The starting design was a 67-residue minibinder with three helices, set against a mostly helical surface of a DUF3131 domain-containing protein from Enterobacteriaceae.

Target sequence: GARVAWQYYVNNTQPNGLANAHDGEPWLSLWSVGSYLFAVVAAEQLHIVTAAEGDERIAAALFTLGQLPLNAQGLPAAQYHADTLHILGNPDSSAIGMGRLLTALQTLLWRYPQHAAAVRDLFNQWRVGALISNSPASQAAAPLHHWALA

Starting sequence: DGGGDGDVIFIVILIITLRKLRKLRDKDPDAIKEVIKEARELVDKYGLDKEDFNQTIDDVIRMLKLN

In silico complex, binder last:
Amino acid sequence: GARVAWQYYVNNTQPNGLANAHDGEPWLSLWSVGSYLFAVVAAEQLHIVTAAEGDERIAAALFTLGQLPLNAQGLPAAQYHADTLHILGNPDSSAIGMGRLLTALQTLLWRYPQHAAAVRDLFNQWRVGALISNSPASQAAAPLHHWALA
Amino acid sequence: DGGGDGDVIFIVILIITLRKLRKLRDKDPDAIKEVIKEARELVDKYGLDKEDFNQTIDDVIRMLKLN
């Protein structure tokens, strides 16, 4: 159950505050960091961890996310070595991983006022607004623009 | 990179979904279901990964306590 899922993160969180993507393997992905952040909030909601522990874990993760080397487009790469934070393999970002991570960060911003500034700093550092406005999605986005206004 | 450069569309759908869910403020579960249905239809239309989308939205709903 929930306590077993949380034990994975207890066993696989690096000293820098980010969690490995796979048990015992020292690498992480944007998807796995997003999953970790959701898991911290869930563990707090279920009283598996205290609010103070959850707050410390979120703060550490946000700080370390701010230290990630960025690719040539100014975005996080898809995968990093969990300990050293060196980019692993192809430096391109991952849309699926980035979508999950940004979603987790946005909900942290709304739920935890004490973390909102750190989250906004990450959004500015990664130029999330420019990513959206400069994408091919702008040309294909008429249905999305219409839906957003509805 | 599973979605190719339709990948930013995935992010855009998520962001719009979050904004719509925030506006509903947990007061209207039928409206929440309709927003999620509409978002899933767009994910399907653009050939994006529905399973990853659904997992993330489920986590958002729990995290925001939309009730």
């Amino acid at each position: 159950g929930a306590r077993v899922a949380w034990q994975y993160y207890v066993n696989n969180t690096q000293p820098n505050g980010l969690a490995n993507a796979h048990d015992g393997e020292p690498w992480l992905s944007l998807w796995s960091v997003g999953s970790y952040l959701f898991a911290v909030v869930a563990a707090e909601q279920l009283h598996i961890v205290t609010a103070a522990e959850g707050d410390e874990r979120i703060a550490a993760a946000l700080f370390t996310l701010g230290q990630l080397p960025l690719n040539a487009q100014g975005l996080p790469a898809a995968q990093y070595h969990a300990d050293t934070l060196h980019i692993l393999g192809n430096p391109d970002s991952s849309a699926i991983g980035m979508g999950r991570l940004l979603t987790a960060l946005q909900t942290l911003l709304w739920r935890y006022p004490q973390h909102a500034a750190a989250v906004r700093d990450l959004f500015n550092q990664w130029r999330v607004g420019a990513l959206i406005s400069n994408s091919p999605a702008s040309q294909a986005a008429a249905p999305l623009h219409h839906w957003a206004l509805a | 990179d599973g979605g190719g450069d339709g990948d930013v569309i995935f992010i855009v759908i998520l962001i719009i979904t979050l904004r719509k869910l925030r506006k509903l403020r947990d007061k209207d579960p039928d409206a929440i279901k309709e927003v999620i249905k509409e978002a899933r239809e767009l994910v399907d239309k653009y050939g994006l990964d529905k399973e990853d989308f659904n997992q993330t939205i489920d986590d958002v709903i729990r995290m925001l306590k939309l009730n």

The binder's first helix laid hydrophobic side chains across the target, from Ala95 and Gly99 to Trp110 and Leu144. Its second helix met the target's Trp147, while its third covered Trp31 and Phe38 and made polar contacts with Arg100. Every structure and binding effect described here was computed rather than measured. Each new design was built on, and compared with, the best one so far, called the template.

The first substitution was V8I, at a first-helix valine that rested on the target's Ser135. Predicted binding was essentially unchanged, so the template stayed. The isoleucine lay against the target's Leu131 instead, suggesting room for either branched hydrophobic side chain.

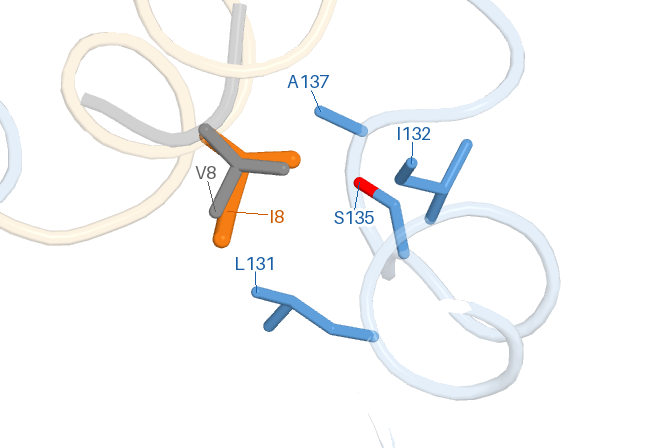
V8I near the target's Leu131 and Ser135, with the old side chain in gray, the new one in orange and target residues in blue. The close-ups each come from a single predicted structure, whose polar contacts are dashed; the text goes by what most predictions agree on, which may be fewer bonds.

D7Q+R62H changed an aspartate lying against the target's Ala95 and a third-helix arginine that grazed its Phe38, Ala42 and Gln45. The predicted effect was negative. Gln7 still met Ala95, while His62 brushed only Gln45. These small shifts do not explain the loss, and neither substitution can be singled out.

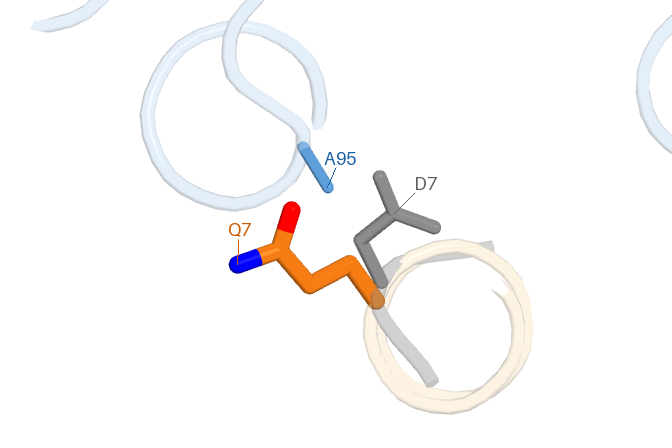
D7Q beside the target's Ala95.

L14N replaced a first-helix leucine that sat on the target's Gly99. This design was predicted to bind more weakly, and it could not be placed on the target with confidence. Glycine leaves an open patch on a helix, which leucine probably covers better than a short, polar amide does.

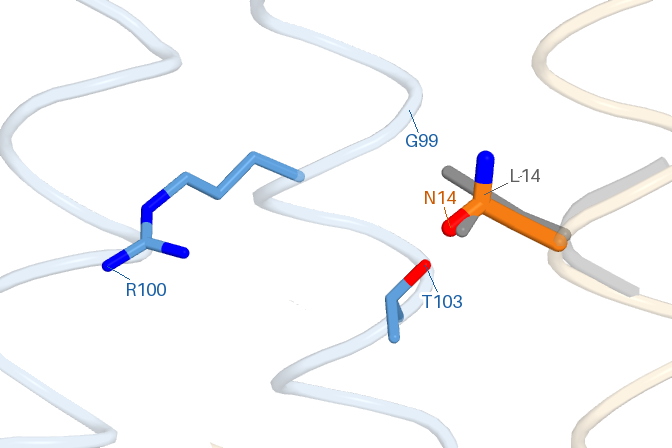
L14N with the target's Gly99, Arg100 and Thr103.

In the third helix, Q55E put a negative charge where glutamine had touched the target's Trp31. No real change in affinity was predicted, and the substitution was not kept. Glu55 held on to Trp31 and added a salt bridge to the target's Arg100. That arginine was already paired with the binder's Asp59, so a second partner may have had little to offer.

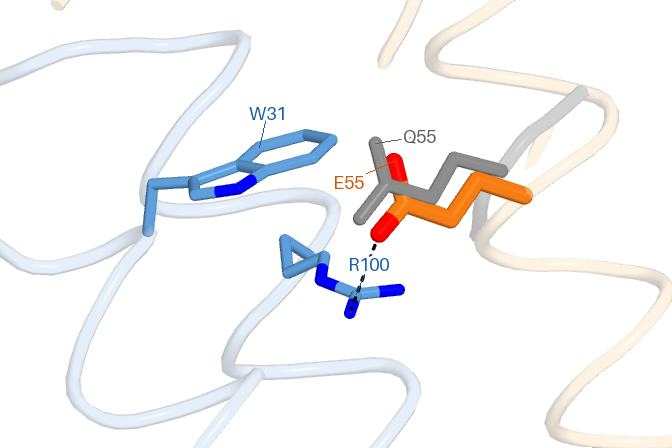
Q55E with the target's Trp31 and Arg100.

Asp59 itself came next, with D59S. Besides forming that salt bridge, the aspartate lay against the target's Phe38. The substitution was expected to reduce affinity. Serine still touched Phe38 and hydrogen-bonded to Arg100, but a neutral hydroxyl is probably a poor stand-in for a full charge.

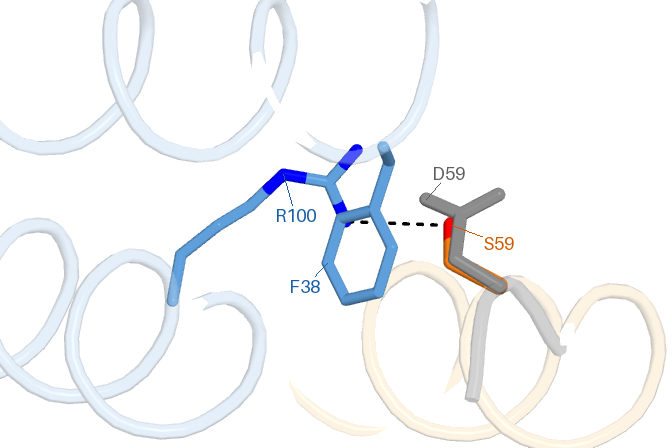
D59S with the target's Phe38 and Arg100.

L14F+K20R altered the leucine over the target's Gly99 and a lysine that lay along its Trp147, hydrogen-bonding to that residue's backbone. Weaker binding was predicted. The binder's position was too uncertain to read contacts from, and this design alone could not separate the two substitutions.

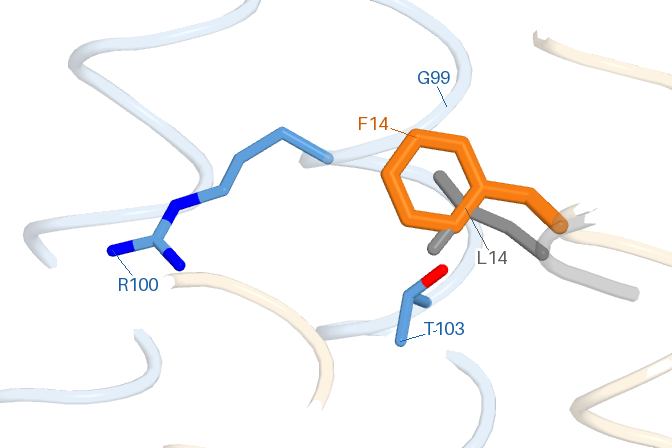
L14F, from L14F+K20R, near the target's Gly99, Arg100 and Thr103.

L14F was then made by itself, again replacing the leucine on the target's Gly99. Its predicted effect was negative, once more without a reliable placement. Phenylalanine was thus enough to cause a loss without K20R. The ring is hydrophobic, but may be too bulky or rigid to fit so close to the target's backbone.

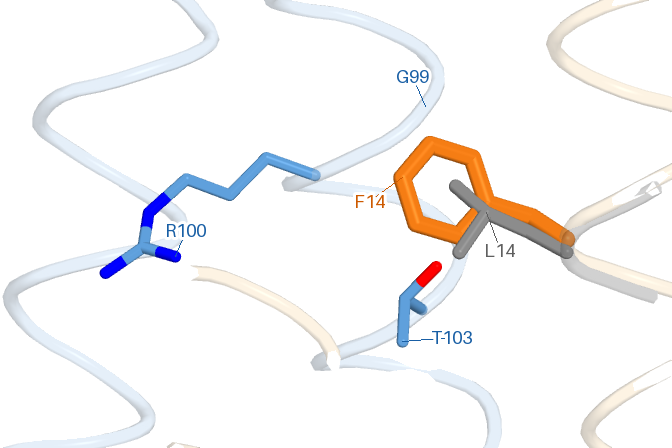
L14F alone, near the target's Gly99, Arg100 and Thr103.

R22E reversed the charge of a first-helix arginine that leaned on the target's Trp110. The design was predicted to bind more tightly and became the template. Glu22 still leaned on Trp110. Elsewhere, the binder's Ile11 reached the target's Gly99 and its Lys20 reached Ala148, while some contacts with Ala95, Ile96 and Trp31 fell away. The contacts offer no clear explanation, though glutamate may have eased repulsion in a stretch of the binder rich in lysine and arginine.

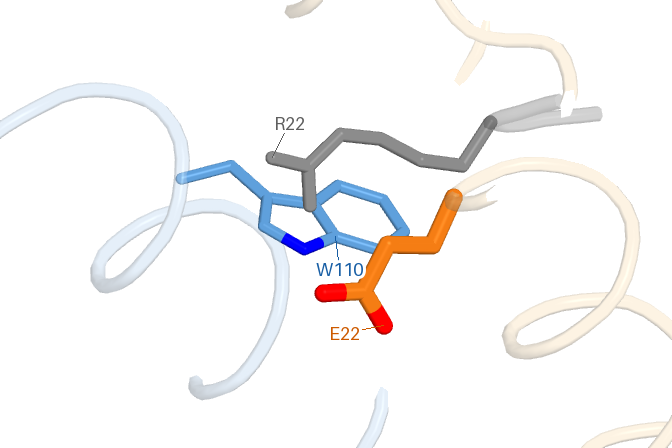
R22E against the target's Trp110.

On this template, L14A trimmed the leucine covering the target's Gly99 to a methyl group. Predicted binding was far weaker, and no trustworthy arrangement of the complex emerged. Alanine probably leaves a gap. Taken with asparagine and phenylalanine, it suggested that this spot needs both leucine's size and its nonpolar character.

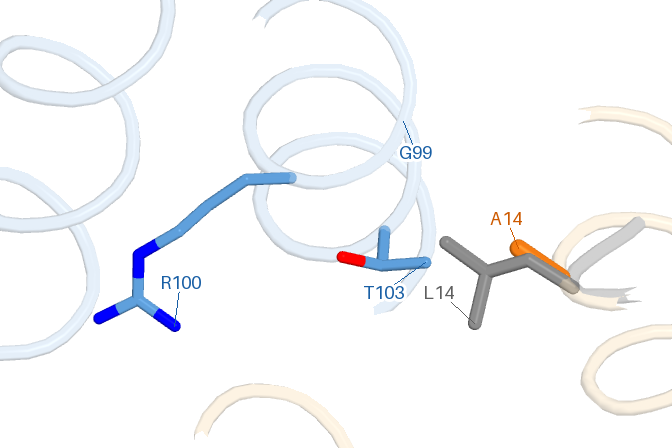
L14A with the target's Gly99, Arg100 and Thr103.

D59S returned, now alongside Glu22, removing the aspartate that touched the target's Phe38 and paired with its Arg100. This time the predicted effect was strongly negative, and the binder's placement was uncertain. Losses on two templates pointed to the salt bridge as a likely anchor.

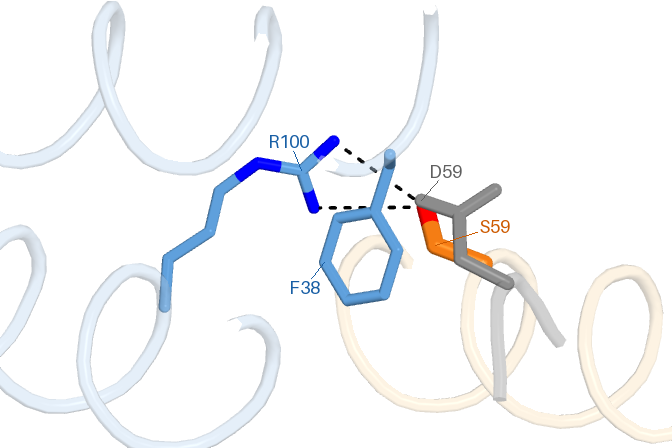
D59S on the R22E template, with the target's Phe38 and Arg100.

V35S changed a second-helix valine that only skimmed the target's Trp147. It was expected to reduce affinity sharply. Serine skimmed Trp147 too, but the binder's Lys20 lost the target's Ala148, and its Tyr46 lost a hydrogen bond to the backbone of Ala140. So large an effect from so marginal a contact suggests that valine supports the binder's own helix packing.

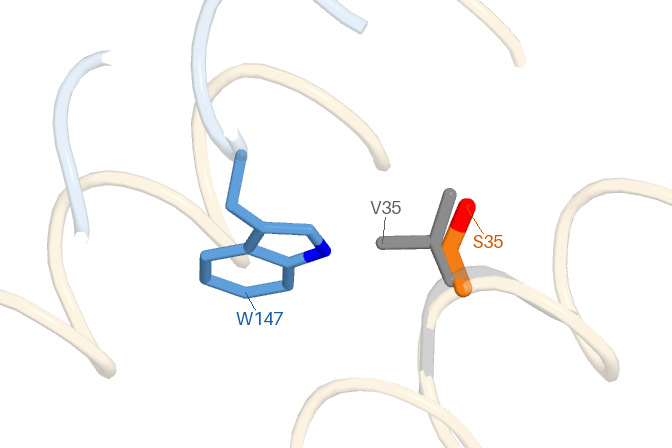
V35S near the target's Trp147.

D52A removed the charge from a third-helix aspartate resting on the target's Trp31. The predicted effect was positive, and this design took over as the template. Alanine kept the Trp31 contact, and the binder's Gln55 moved from the target's Arg100 back onto that ring. The first helix gained contacts with Ala95 and Ala137 while losing some with Ile96 and Gly99. A small, nonpolar, helix-favoring residue plausibly suits a tryptophan neighbor better than a carboxylate, which is costly to shield from water.

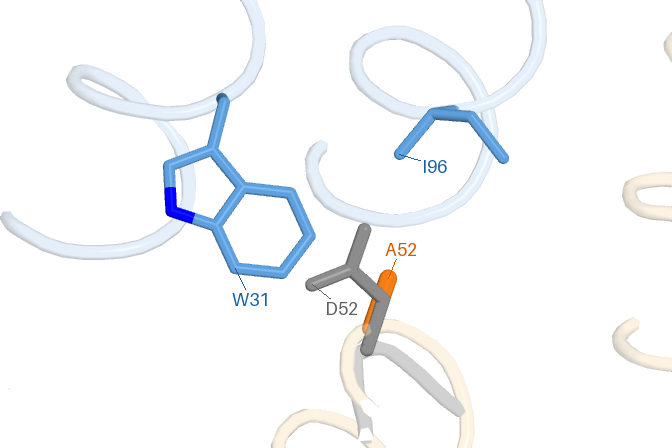
D52A with the target's Trp31 and Ile96.

V12Q put an amide in place of a first-helix valine touching the target's Ile132 and Leu144. The design was predicted to bind more weakly. Gln12 stayed on Leu144 and hydrogen-bonded to the backbone of Ile132, but the binder's Ile9 lost the target's Ala137 and its Tyr46 lost Leu144. On this template, the new bond apparently did not make up for the lost packing.

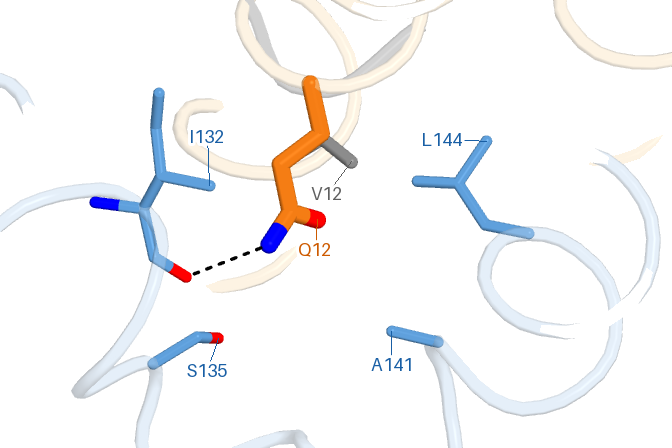
V12Q among the target's Ile132, Ser135, Ala141 and Leu144.

L14N+E38Q combined a change at the leucine on the target's Gly99 with one at a second-helix glutamate that touched and hydrogen-bonded to its Trp147. Much weaker binding was predicted. Both new residues kept those contacts, while others shifted across the interface. Asn14 is the likelier cause, given its earlier result, although E38Q was never tested alone. Touching the same target residue evidently need not mean fitting as well.

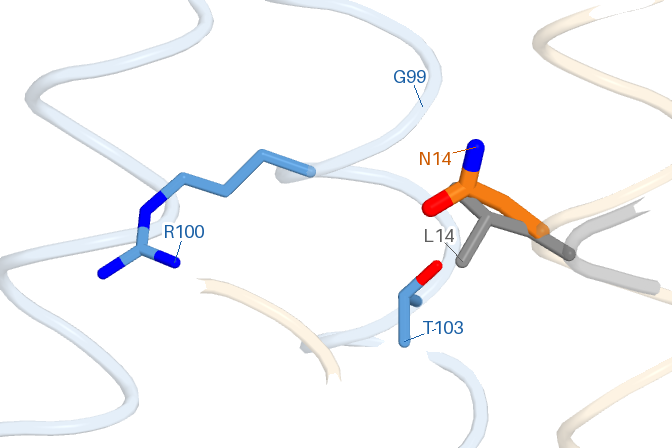
L14N, from L14N+E38Q, near the target's Gly99, Arg100 and Thr103.

I15L+M63I exchanged hydrophobic residues in the first and third helices. Ile15 had rested on the target's Ile132, and Met63 on its Phe38, Val41 and Thr107. The pair was expected to enhance affinity and was carried into the template. Leu15 kept Ile132, while Ile63 kept Phe38 and Val41, left Thr107 and hydrogen-bonded through its backbone to the target's Gln45. The binder's Phe10 also reached Gly99, and its Arg19 bonded to the backbone of Ala148. The new shapes may have seated the helices better, but the credit cannot be divided between them.

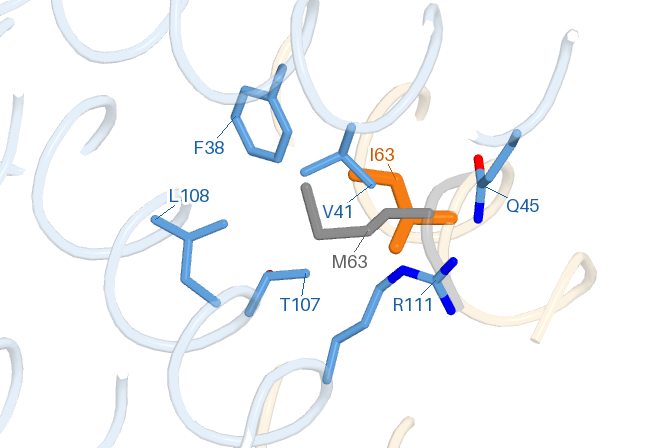
M63I with the target's Phe38, Val41, Gln45 and Thr107.

V8I+V12Q brought two earlier substitutions together. By now Val8 rested on the target's Leu131, and Val12 only brushed its Ile132, Ser138 and Leu144. The predicted effect was neutral, and the template stood. Ile8 made only glancing contacts, while Gln12 hydrogen-bonded to the backbones of the target's Leu131 and Asn134 and touched Pro136 and Leu144. Other contacts were gained and lost. Glutamine may have cost less here because valine was already loosely packed, though Ile8 could also have played a part.

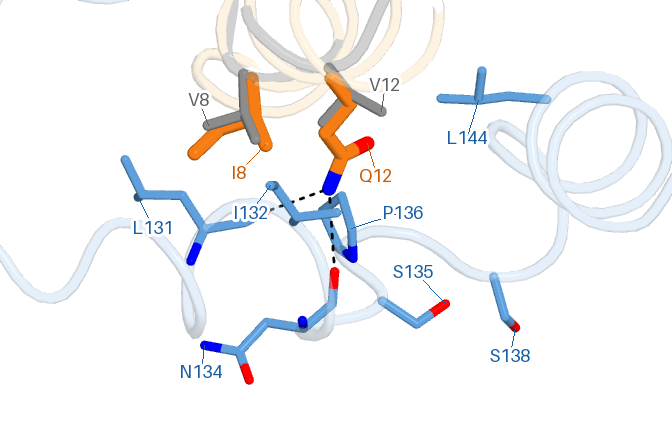
V8I+V12Q near the target's Leu131, Ile132, Asn134, Pro136 and Leu144.

The best design overall carried I15L+R22E+D52A+M63I. It was predicted to bind far more tightly than the starting design, with a confidently modelled interface.

Final sequence: DGGGDGDVIFIVILLITLRKLEKLRDKDPDAIKEVIKEARELVDKYGLDKEAFNQTIDDVIRILKLN

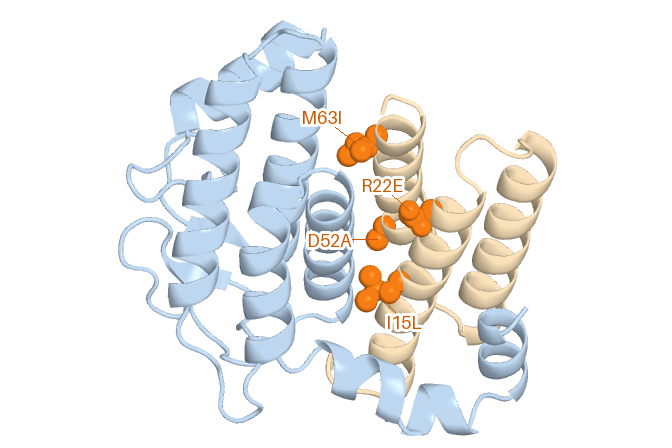
The final complex, with the target in pale blue, the binder in pale orange and side chains that differ from the start as orange spheres.

For this target, the predictions favor a broad hydrophobic face with a few well-placed charges. The clearest needs are leucine at binder position 14, over the target's Gly99, and aspartate at 59, paired with its Arg100. Valine is favored at 35, probably to support the binder's fold. Alanine at 52 is preferred to aspartate beside the target's Trp31, and glutamate at 22 to arginine beside its Trp110. Leu15 and Ile63 are favored as a pair, against the target's Ile132 and its Phe38 and Val41, respectively. The binder's Ile13, Ile16, Lys20, Glu38 and Leu42 surround the target's Trp147 in the model, though none was varied alone.

The predictions argue against making position 14 smaller, polar or aromatic, and against serine at 35 or 59. They also give little reason to chase extra polar contacts, since neither a salt bridge from position 55 nor hydrogen bonds from position 12 improved predicted binding.